Nanobody edits against a UPAR/Ly6 domain-containing protein

Target, a UPAR/Ly6 domain-containing protein from Episquamata (possibly a single domain of it): MNKLLSVGLWILLAFSMVNSLKCYTCLFELKNGTCPSPKPPCIAQSRESCFRQKLFTESVLLYTTAGCAYDCRDVNGGRHIHHVNKCCTTEMCNSP

Starting nanobody binder (numbered sequentially, not by an antibody scheme): QVQLVESGGGLVQAGDSLRLSCAASGRTFSDYNMGWFRQALGKEREFVAVIFSDDGSTYYTDSVKGRFTISRDNAKNTVYLQMNSLKPEDTAVYYCARIDASVRMTLKDLNPPAYWGQGTQVTVSS

Predicted starting complex, target first:
């Protein structure tokens, strides 16, 4: 068995055994990146991705929420309060 | 539809106290983090205080620490901001906000209306 194939298989097996996707979590991240009530990373379940959702008023960032989202989709919406969501699928990819 | 209604603002003198209230209608309040923001004339809206729904912990911007206290009454679906030792620099429109409470969301939750009330004016004269 060639070394590149064996190493690749071992890496895939290690990820399977250790886990699932971990996502950064913050219920309320301030404009300066501080998370006043930090939470343990969430473990993404089936059909979940990491998310990072920013809230704006009048184009000013107010705060960010981050965690795990079921059927996550990128969003750019809202009329009075504008919000932008980004999804990602690598470990802690939604961190600041 | 959820509505947030701020009240308790007014004109006061430096050193006075005020208590702001924010009543939420039409929804269960206890699941959400709640916060206060303010916007002075000609300035960007800024964070003031937050109370977290999971453990009741609080966090304040530095300029109000020791003077302001955020609290909540889940039975009344109301959040409060007790503002003591008011200064002219505290003059602003104060907005209550609902902040989503979960690190685990669905697509429906990723598009929640981020609710602000209409604001309540606080004016502190010297």
């Amino acid at each position: 068995m060639n070394k590149l194939l064996s190493v690749g298989l071992w890496i895939l097996l290690a990820f399977s055994m250790v886990n699932s996707l971990k996502c950064y979590t913050c219920l309320f991240e301030l404009k300066n990146g501080t998370c006043p009530s930090p939470k343990p990373p969430c473990i993404a379940q089936s059909r979940e991705s990491c998310f990072r959702q920013k809230l704006f008023t009048e184009s000013v960032l107010l705060y960010t929420t981050a965690g795990c989202a079921y059927d996550c989709r990128d969003v750019n919406g809202g009329r009075h309060i504008h919000h932008v969501n980004k999804c990602c699928t690598t470990e802690m990819c939604n961190s600041p | 539809q959820v509505q947030l209604v701020e009240s308790g603002g007014g004109l006061v003198q430096a050193g006075d106290s005020l208590r702001l209230s924010c009543a939420a209608s039409g929804r269960t309040f206890s699941d959400y983090n709640m916060g206060w923001f303010r916007q002075a004339l000609g300035k960007e809206r800024e964070f003031v205080a937050v109370i977290f729904s999971d453990d009741g912990s609080t966090y304040y911007t530095d300029s109000v620490k020791g003077r302001f206290t955020i609290s909540r009454d889940n039975a009344k679906n109301t959040v409060y901001l007790q503002m003591n030792s008011l200064k002219p620099e505290d003059t602003a429109v104060y907005y209550c906000a609902r902040i989503d409470a979960s690190v685990r969301m669905t697509l429906k939750d990723l598009n929640p209306p981020a609710y602000w009330g209409q604001g309540t004016q606080v004016t502190v004269s010297s």

Nothing here was measured: the structures and binding effects are computed predictions, best read as plausible guesses.

Mutant 1. The binder received F52→Y, M105→Q and L107→V. In CDR2, F52 had rested on target F28, P36 and S37. In CDR3, M105 had touched target F51 and formed backbone hydrogen bonds with C68 and Y70, while L107 lay against R73. The modelled interaction got weaker, and the starting design remained the incumbent. Y52 traded target P36 for L27, V107 touched D71 instead of R73, and Q105 kept methionine's contacts. The loss could not be assigned to one edit.

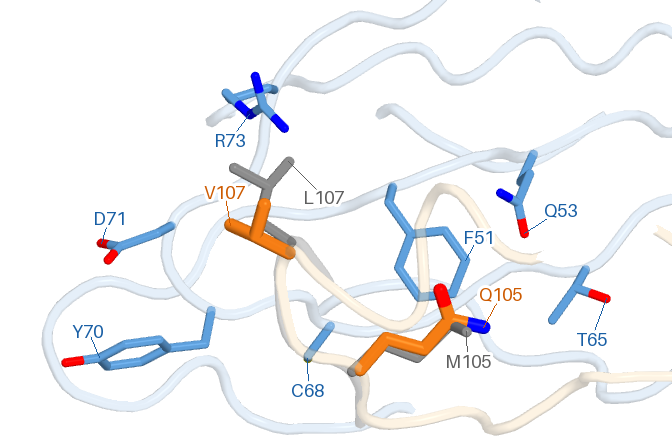
M105→Q and L107→V near target F51, C68, Y70, D71 and R73, with old side chains gray, new ones orange and target residues blue. Dashes in these pictures mark polar contacts in a single prediction; the text follows the consensus of the predictions, so the two can differ.

Mutant 2. I99→V and T106→W changed CDR3, where I99 had contacted target F28 and Y63 and T106 had grazed Y70. The pair was predicted to weaken binding and was dropped. V99 kept both partners and W106 settled against target Y70, but binder F52 lost target P36 and binder Y59 moved from L30 to S37. The added aromatic contact may not have offset the shift in CDR2.

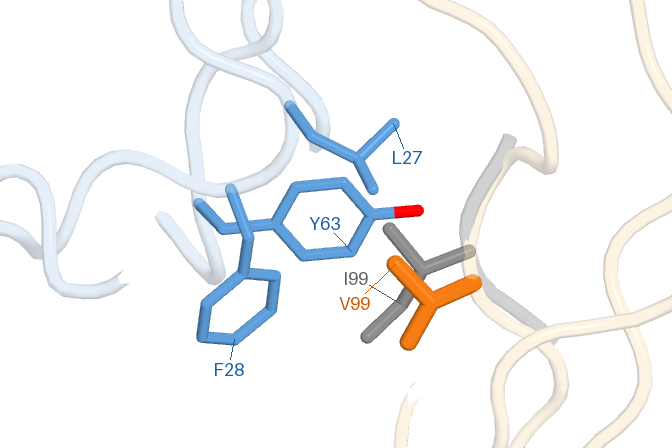
I99→V beside target L27, F28 and Y63.

Mutant 3. A114→L enlarged a CDR3 residue that sat against target I81. This was predicted to be neutral, so the incumbent stood. Leucine still touched I81, while binder R45 and L110 lost target L62 and C72, respectively. The site seemed to have room for a larger hydrophobic group.

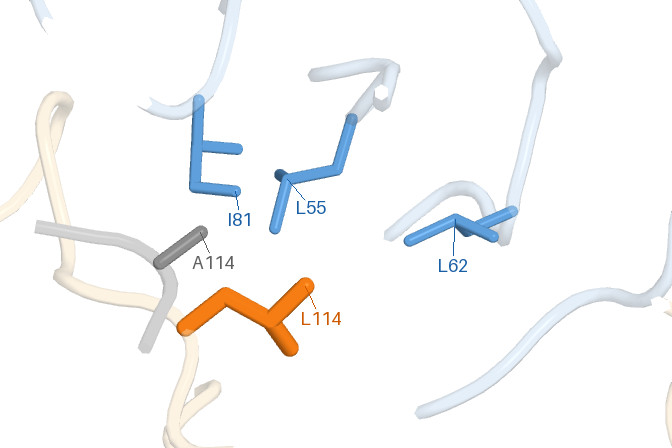
A114→L with target L55, L62 and I81.

Mutant 4. N33→S in CDR1 accompanied M105→K in CDR3. N33 had only brushed target L27, and M105 had lain against F51 with its backbone bonded to C68 and Y70. The modelled interaction got stronger, and this mutant became the incumbent. S33 made no lasting contact, while K105 kept methionine's partners and added a hydrogen bond to target Q53. Lysine's long stem and polar tip plausibly suited an aromatic ring next to an amide, although neither edit was tested alone.

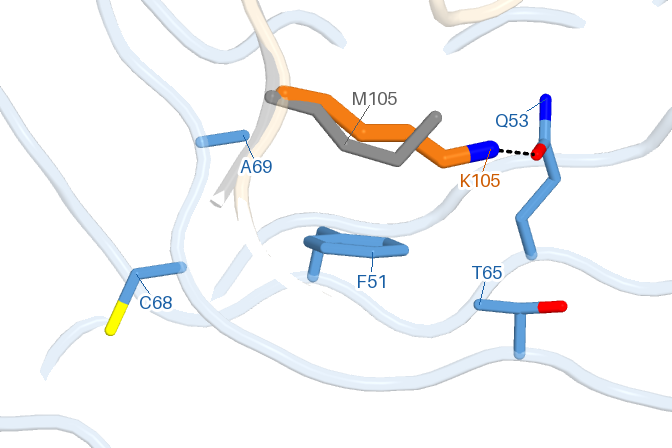
M105→K among target F51, Q53, T65, C68 and A69.

Mutant 5. D100→E lengthened an acidic CDR3 residue that had made slight contact with target Y63. Predicted binding was essentially unchanged, and the edit was set aside. E100 only skimmed target L27 and Y63, though binder R104 gained packing against E48 and C68. Either acid appeared too loosely engaged for its length to matter here.

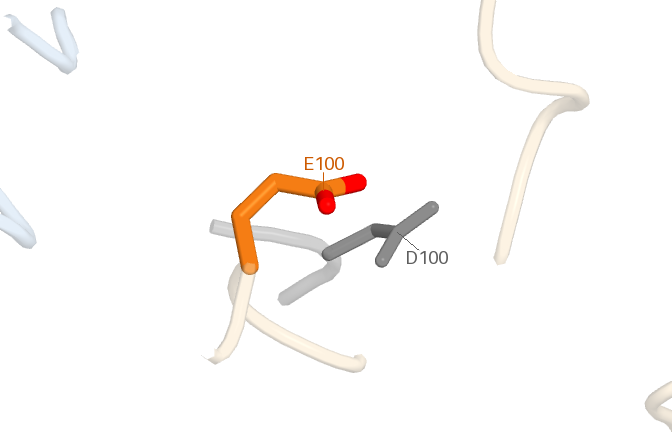
D100→E, with no target residue near enough to be drawn.

Mutant 6. L110→F replaced a CDR3 leucine that had touched target C72 and N85 and made a backbone hydrogen bond with Q53. The edit was predicted to be neutral and was not kept. F110 retained target Q53 and N85, exchanged C72 for F51 and A69, and added a backbone hydrogen bond with H83. The patch apparently accepted a ring without preferring it.

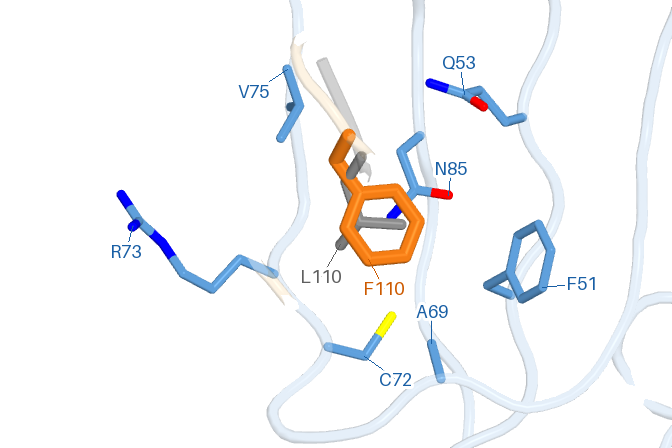
L110→F with target F51, Q53, A69, C72, V75 and N85.

Mutant 7. K105→A, T106→S and L110→I were combined in CDR3. K105 had engaged target F51, Q53, C68 and Y70, T106 had grazed Y70, and L110 had met Q53, C72 and N85. The modelled interaction stayed about as strong, leaving the incumbent in place. A105 lost the bond to target Q53 but kept F51 and the backbone pairing, and added A69. S106 still grazed Y70, and I110 swapped C72 for A69. Lysine's hydrogen bond therefore looked dispensable, at least in this combination.

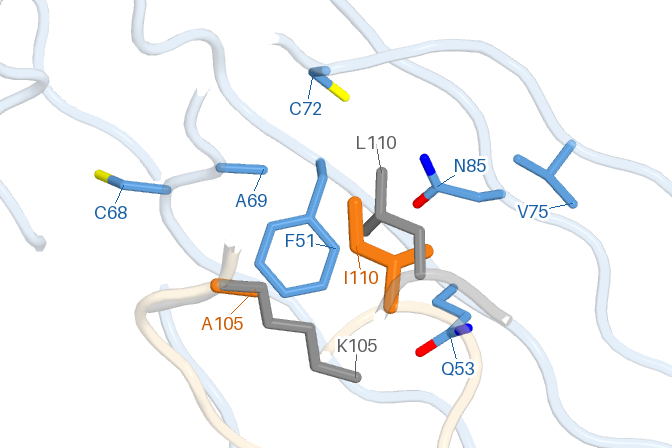
L110→I and K105→A near target F51, Q53, C68, A69, C72 and N85.

Mutant 8. The binder edits were F52→I and D109→V. F52 had covered target L27, F28, P36 and S37, whereas D109 in CDR3 had only a faint contact with Q53. Together they were predicted to be deleterious and were discarded. I52 hardly reached target L27 and F28, and V109 had no consistent partner. Losing the broad ring against this target loop was a likely cost, though the edits were not separated.

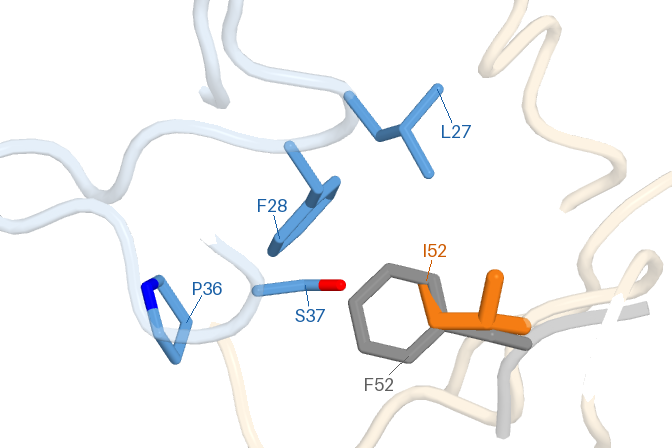
F52→I facing target L27, F28, P36 and S37.

Mutant 9. Y59→E in CDR2 joined I99→V and L110→I. Y59 had leaned on target L30 and P36, I99 on F28 and Y63, and L110 on C72 and N85, with a backbone bond to Q53. Binding was predicted to weaken, so the incumbent stayed. E59 held only target P36, V99 kept its partners, and I110 exchanged C72 for V75. A carboxylate may have suited the nonpolar surface poorly, but I99→V, shared with mutant 2, was also suspect.

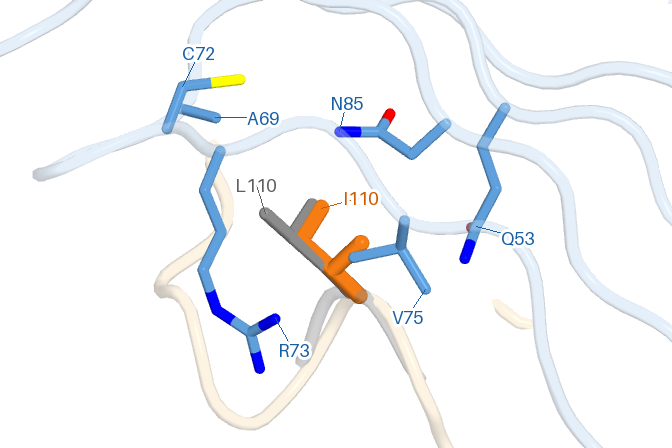
L110→I with target Q53, A69, C72, V75 and N85.

Mutant 10. F52→P was combined with the CDR3 edits S102→T and T106→N. F52 had spanned target L27, F28, P36 and S37, while S102 had lightly touched L27, F51 and T65, and T106 had brushed Y70. The modelled interaction got weaker, and none was retained. P52 reached only target L27, while T102 and N106 remained as marginal as their predecessors. As in mutant 8, the missing ring was a plausible cause, and proline may also have strained CDR2.

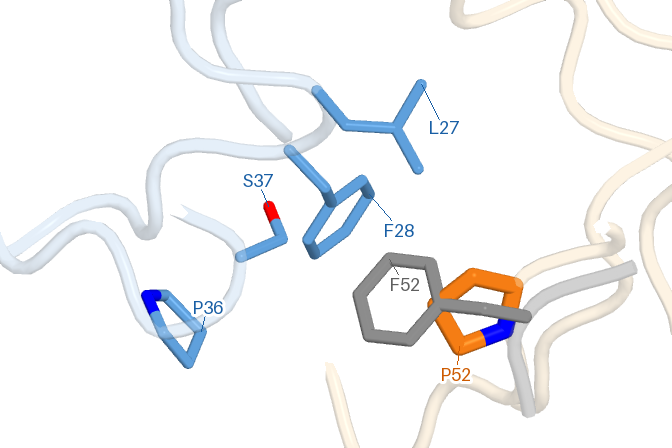
F52→P facing target L27, F28, P36 and S37.

Mutant 11. Y59→I alone replaced the binder tyrosine that had rested on target L30 and P36. It was predicted to strengthen binding and gave the new incumbent. I59 touched only P36. Binder framework residue F37 shifted from target F28 to Y63, and binder D109 gained a backbone hydrogen bond with Q53. A compact hydrophobic residue may have let the binder seat better, but the local contacts did not explain the gain.

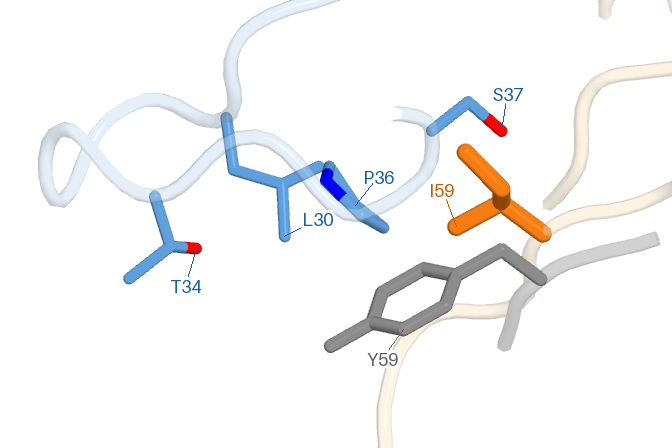
Y59→I beside target L30, T34, P36 and S37.

Mutant 12. D100→E, V103→P and K105→M all fell in CDR3. D100 had skimmed target Q53, Y63 and T65. V103 had contacted T25, C26 and L27 and paired with the C68 backbone, and K105 had engaged F51, Q53, C68 and Y70. The set was predicted to be deleterious and was dropped. E100 made a backbone hydrogen bond with target Y63, but P103 lost T25 and C26, and M105 lost Q53. The backbone pairing survived, so poorer side-chain contacts at 103 or 105 may have been responsible.

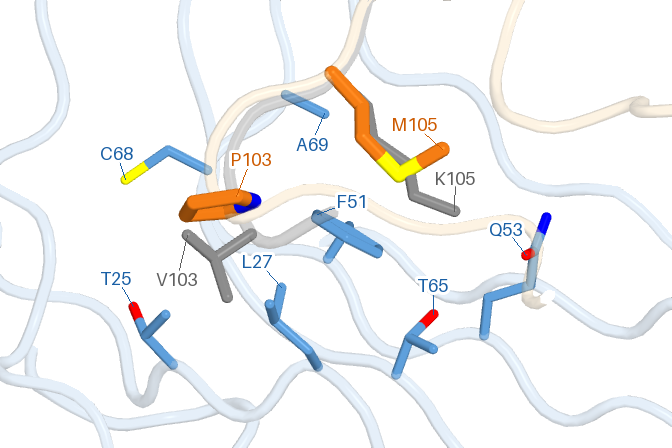
V103→P and K105→M near target T25, L27, F51, Q53 and C68.

Mutant 13. The binder received D100→E, L107→P and A114→L. D100 had grazed target Q53, Y63 and T65, L107 had paired with the Y70 backbone and touched R73, and A114 had met I81. The combination was predicted to be beneficial and became the incumbent. E100 made a backbone hydrogen bond with target Y63, P107 lay against Y70 and made one with R73, and L114 reached H83 as well as I81. Proline may have steadied the loop, since the other two edits had been neutral singly. Those tests used earlier designs, however, so a joint effect remained possible.

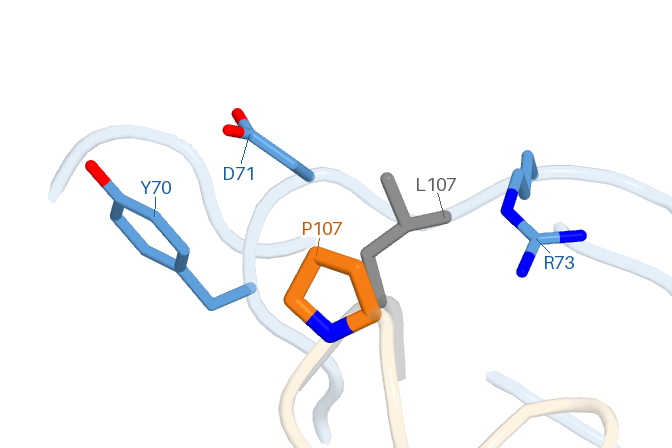
L107→P with target Y70, D71 and R73.

Mutant 14. I59→V, R104→G and T106→R were applied together. I59 had touched target F28 and P36, and T106 had brushed Y70. R104, in CDR3, had formed a salt bridge with target E48 and a hydrogen bond to the I43 backbone. The modelled interaction got much weaker, and the incumbent stood. G104 made only a backbone bond with target C68, V59 lost F28, and R106 lay against Y70. Binder V103 also lost target C26 and L27. Removing the charge pair probably contributed, and arginine two positions along did not replace it.

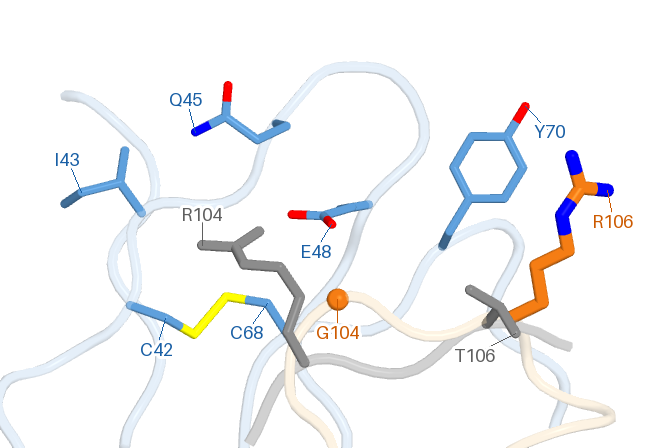
R104→G and T106→R near target I43, Q45, E48, C68 and Y70.

Mutant 15. D55→N in CDR2 accompanied L110→G and L114→Q. D55 had been in marginal contact with target K39, L110 had engaged Q53 and C72, and L114 had covered I81 and H83. These edits were predicted to weaken binding sharply and were discarded. N55 and G110 had no stable contacts, Q114 kept only target I81, and binder F37 and R45 lost Y63 and L62, respectively. Stripping hydrophobic bulk from CDR3 may have loosened this whole side of the interface, though no edit was isolated.

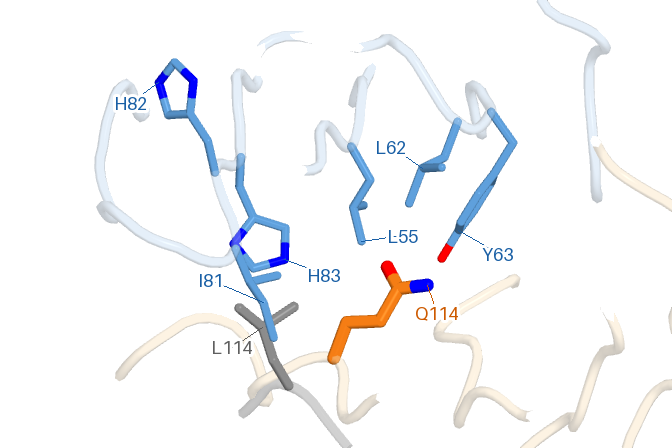
L114→Q among target L55, L62, Y63, I81 and H83.

Mutant 16. R104→N alone replaced the binder arginine that had bonded to target E48 and the I43 backbone. It was predicted to be strongly deleterious and was not kept. N104 merely grazed target E48 and C68, and binder V103 lost C26. The short, neutral amide apparently lacked the reach and charge needed here, consistent with mutant 14.

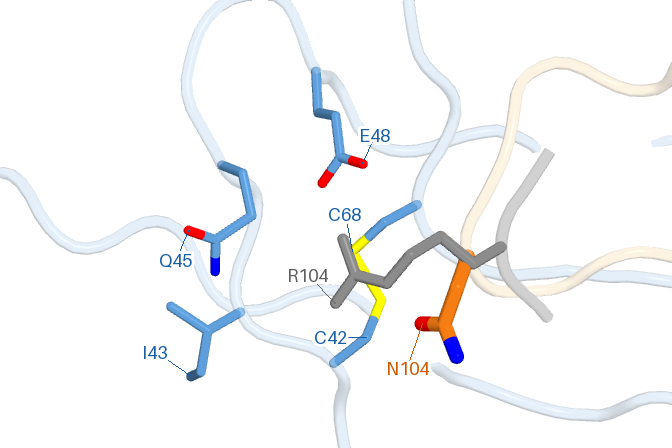
R104→N with target C42, I43, Q45, E48 and C68.

The best design was mutant 13, carrying N33→S, Y59→I, D100→E, M105→K, L107→P and A114→L. Its modelled interaction was far stronger than the starting design's, and its interface was predicted with confidence.

Final binder: QVQLVESGGGLVQAGDSLRLSCAASGRTFSDYSMGWFRQALGKEREFVAVIFSDDGSTIYTDSVKGRFTISRDNAKNTVYLQMNSLKPEDTAVYYCARIEASVRKTPKDLNPPLYWGQGTQVTVSS

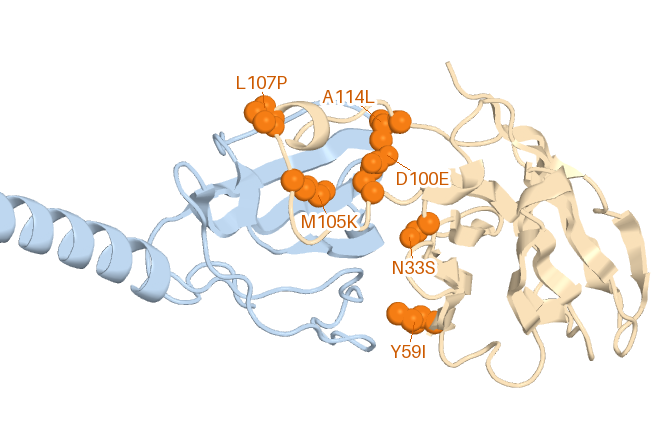
The final complex, with the target pale blue, the binder pale orange and side chains that differ from the start as orange spheres.

Against this target, the predictions favored a CDR3 that paired its backbone with target C68 and Y70 and presented arginine at binder position 104 to target E48 and I43. Around that anchor they favored valine at 103, lysine at 105 (with alanine tolerated in one combination) and probably proline at 107. Binder position 110 accepted leucine, isoleucine or phenylalanine, and 114 accepted alanine or leucine beside target I81.

The target loop around F28 and P36 appeared to suit hydrophobic binder residues: phenylalanine at 52 and isoleucine at 59 and 99. Binder F37, R45, F47 and W116 supplied framework packing, and E44 and D54 paired with target K31 and K39, but none of these was varied.

The predictions argued most clearly against replacing binder R104 with a short, neutral residue. On evidence from combined edits only, they also disfavored replacing F52, shortening I99, and placing an acid at 59, proline at 103, glycine at 110 or glutamine at 114.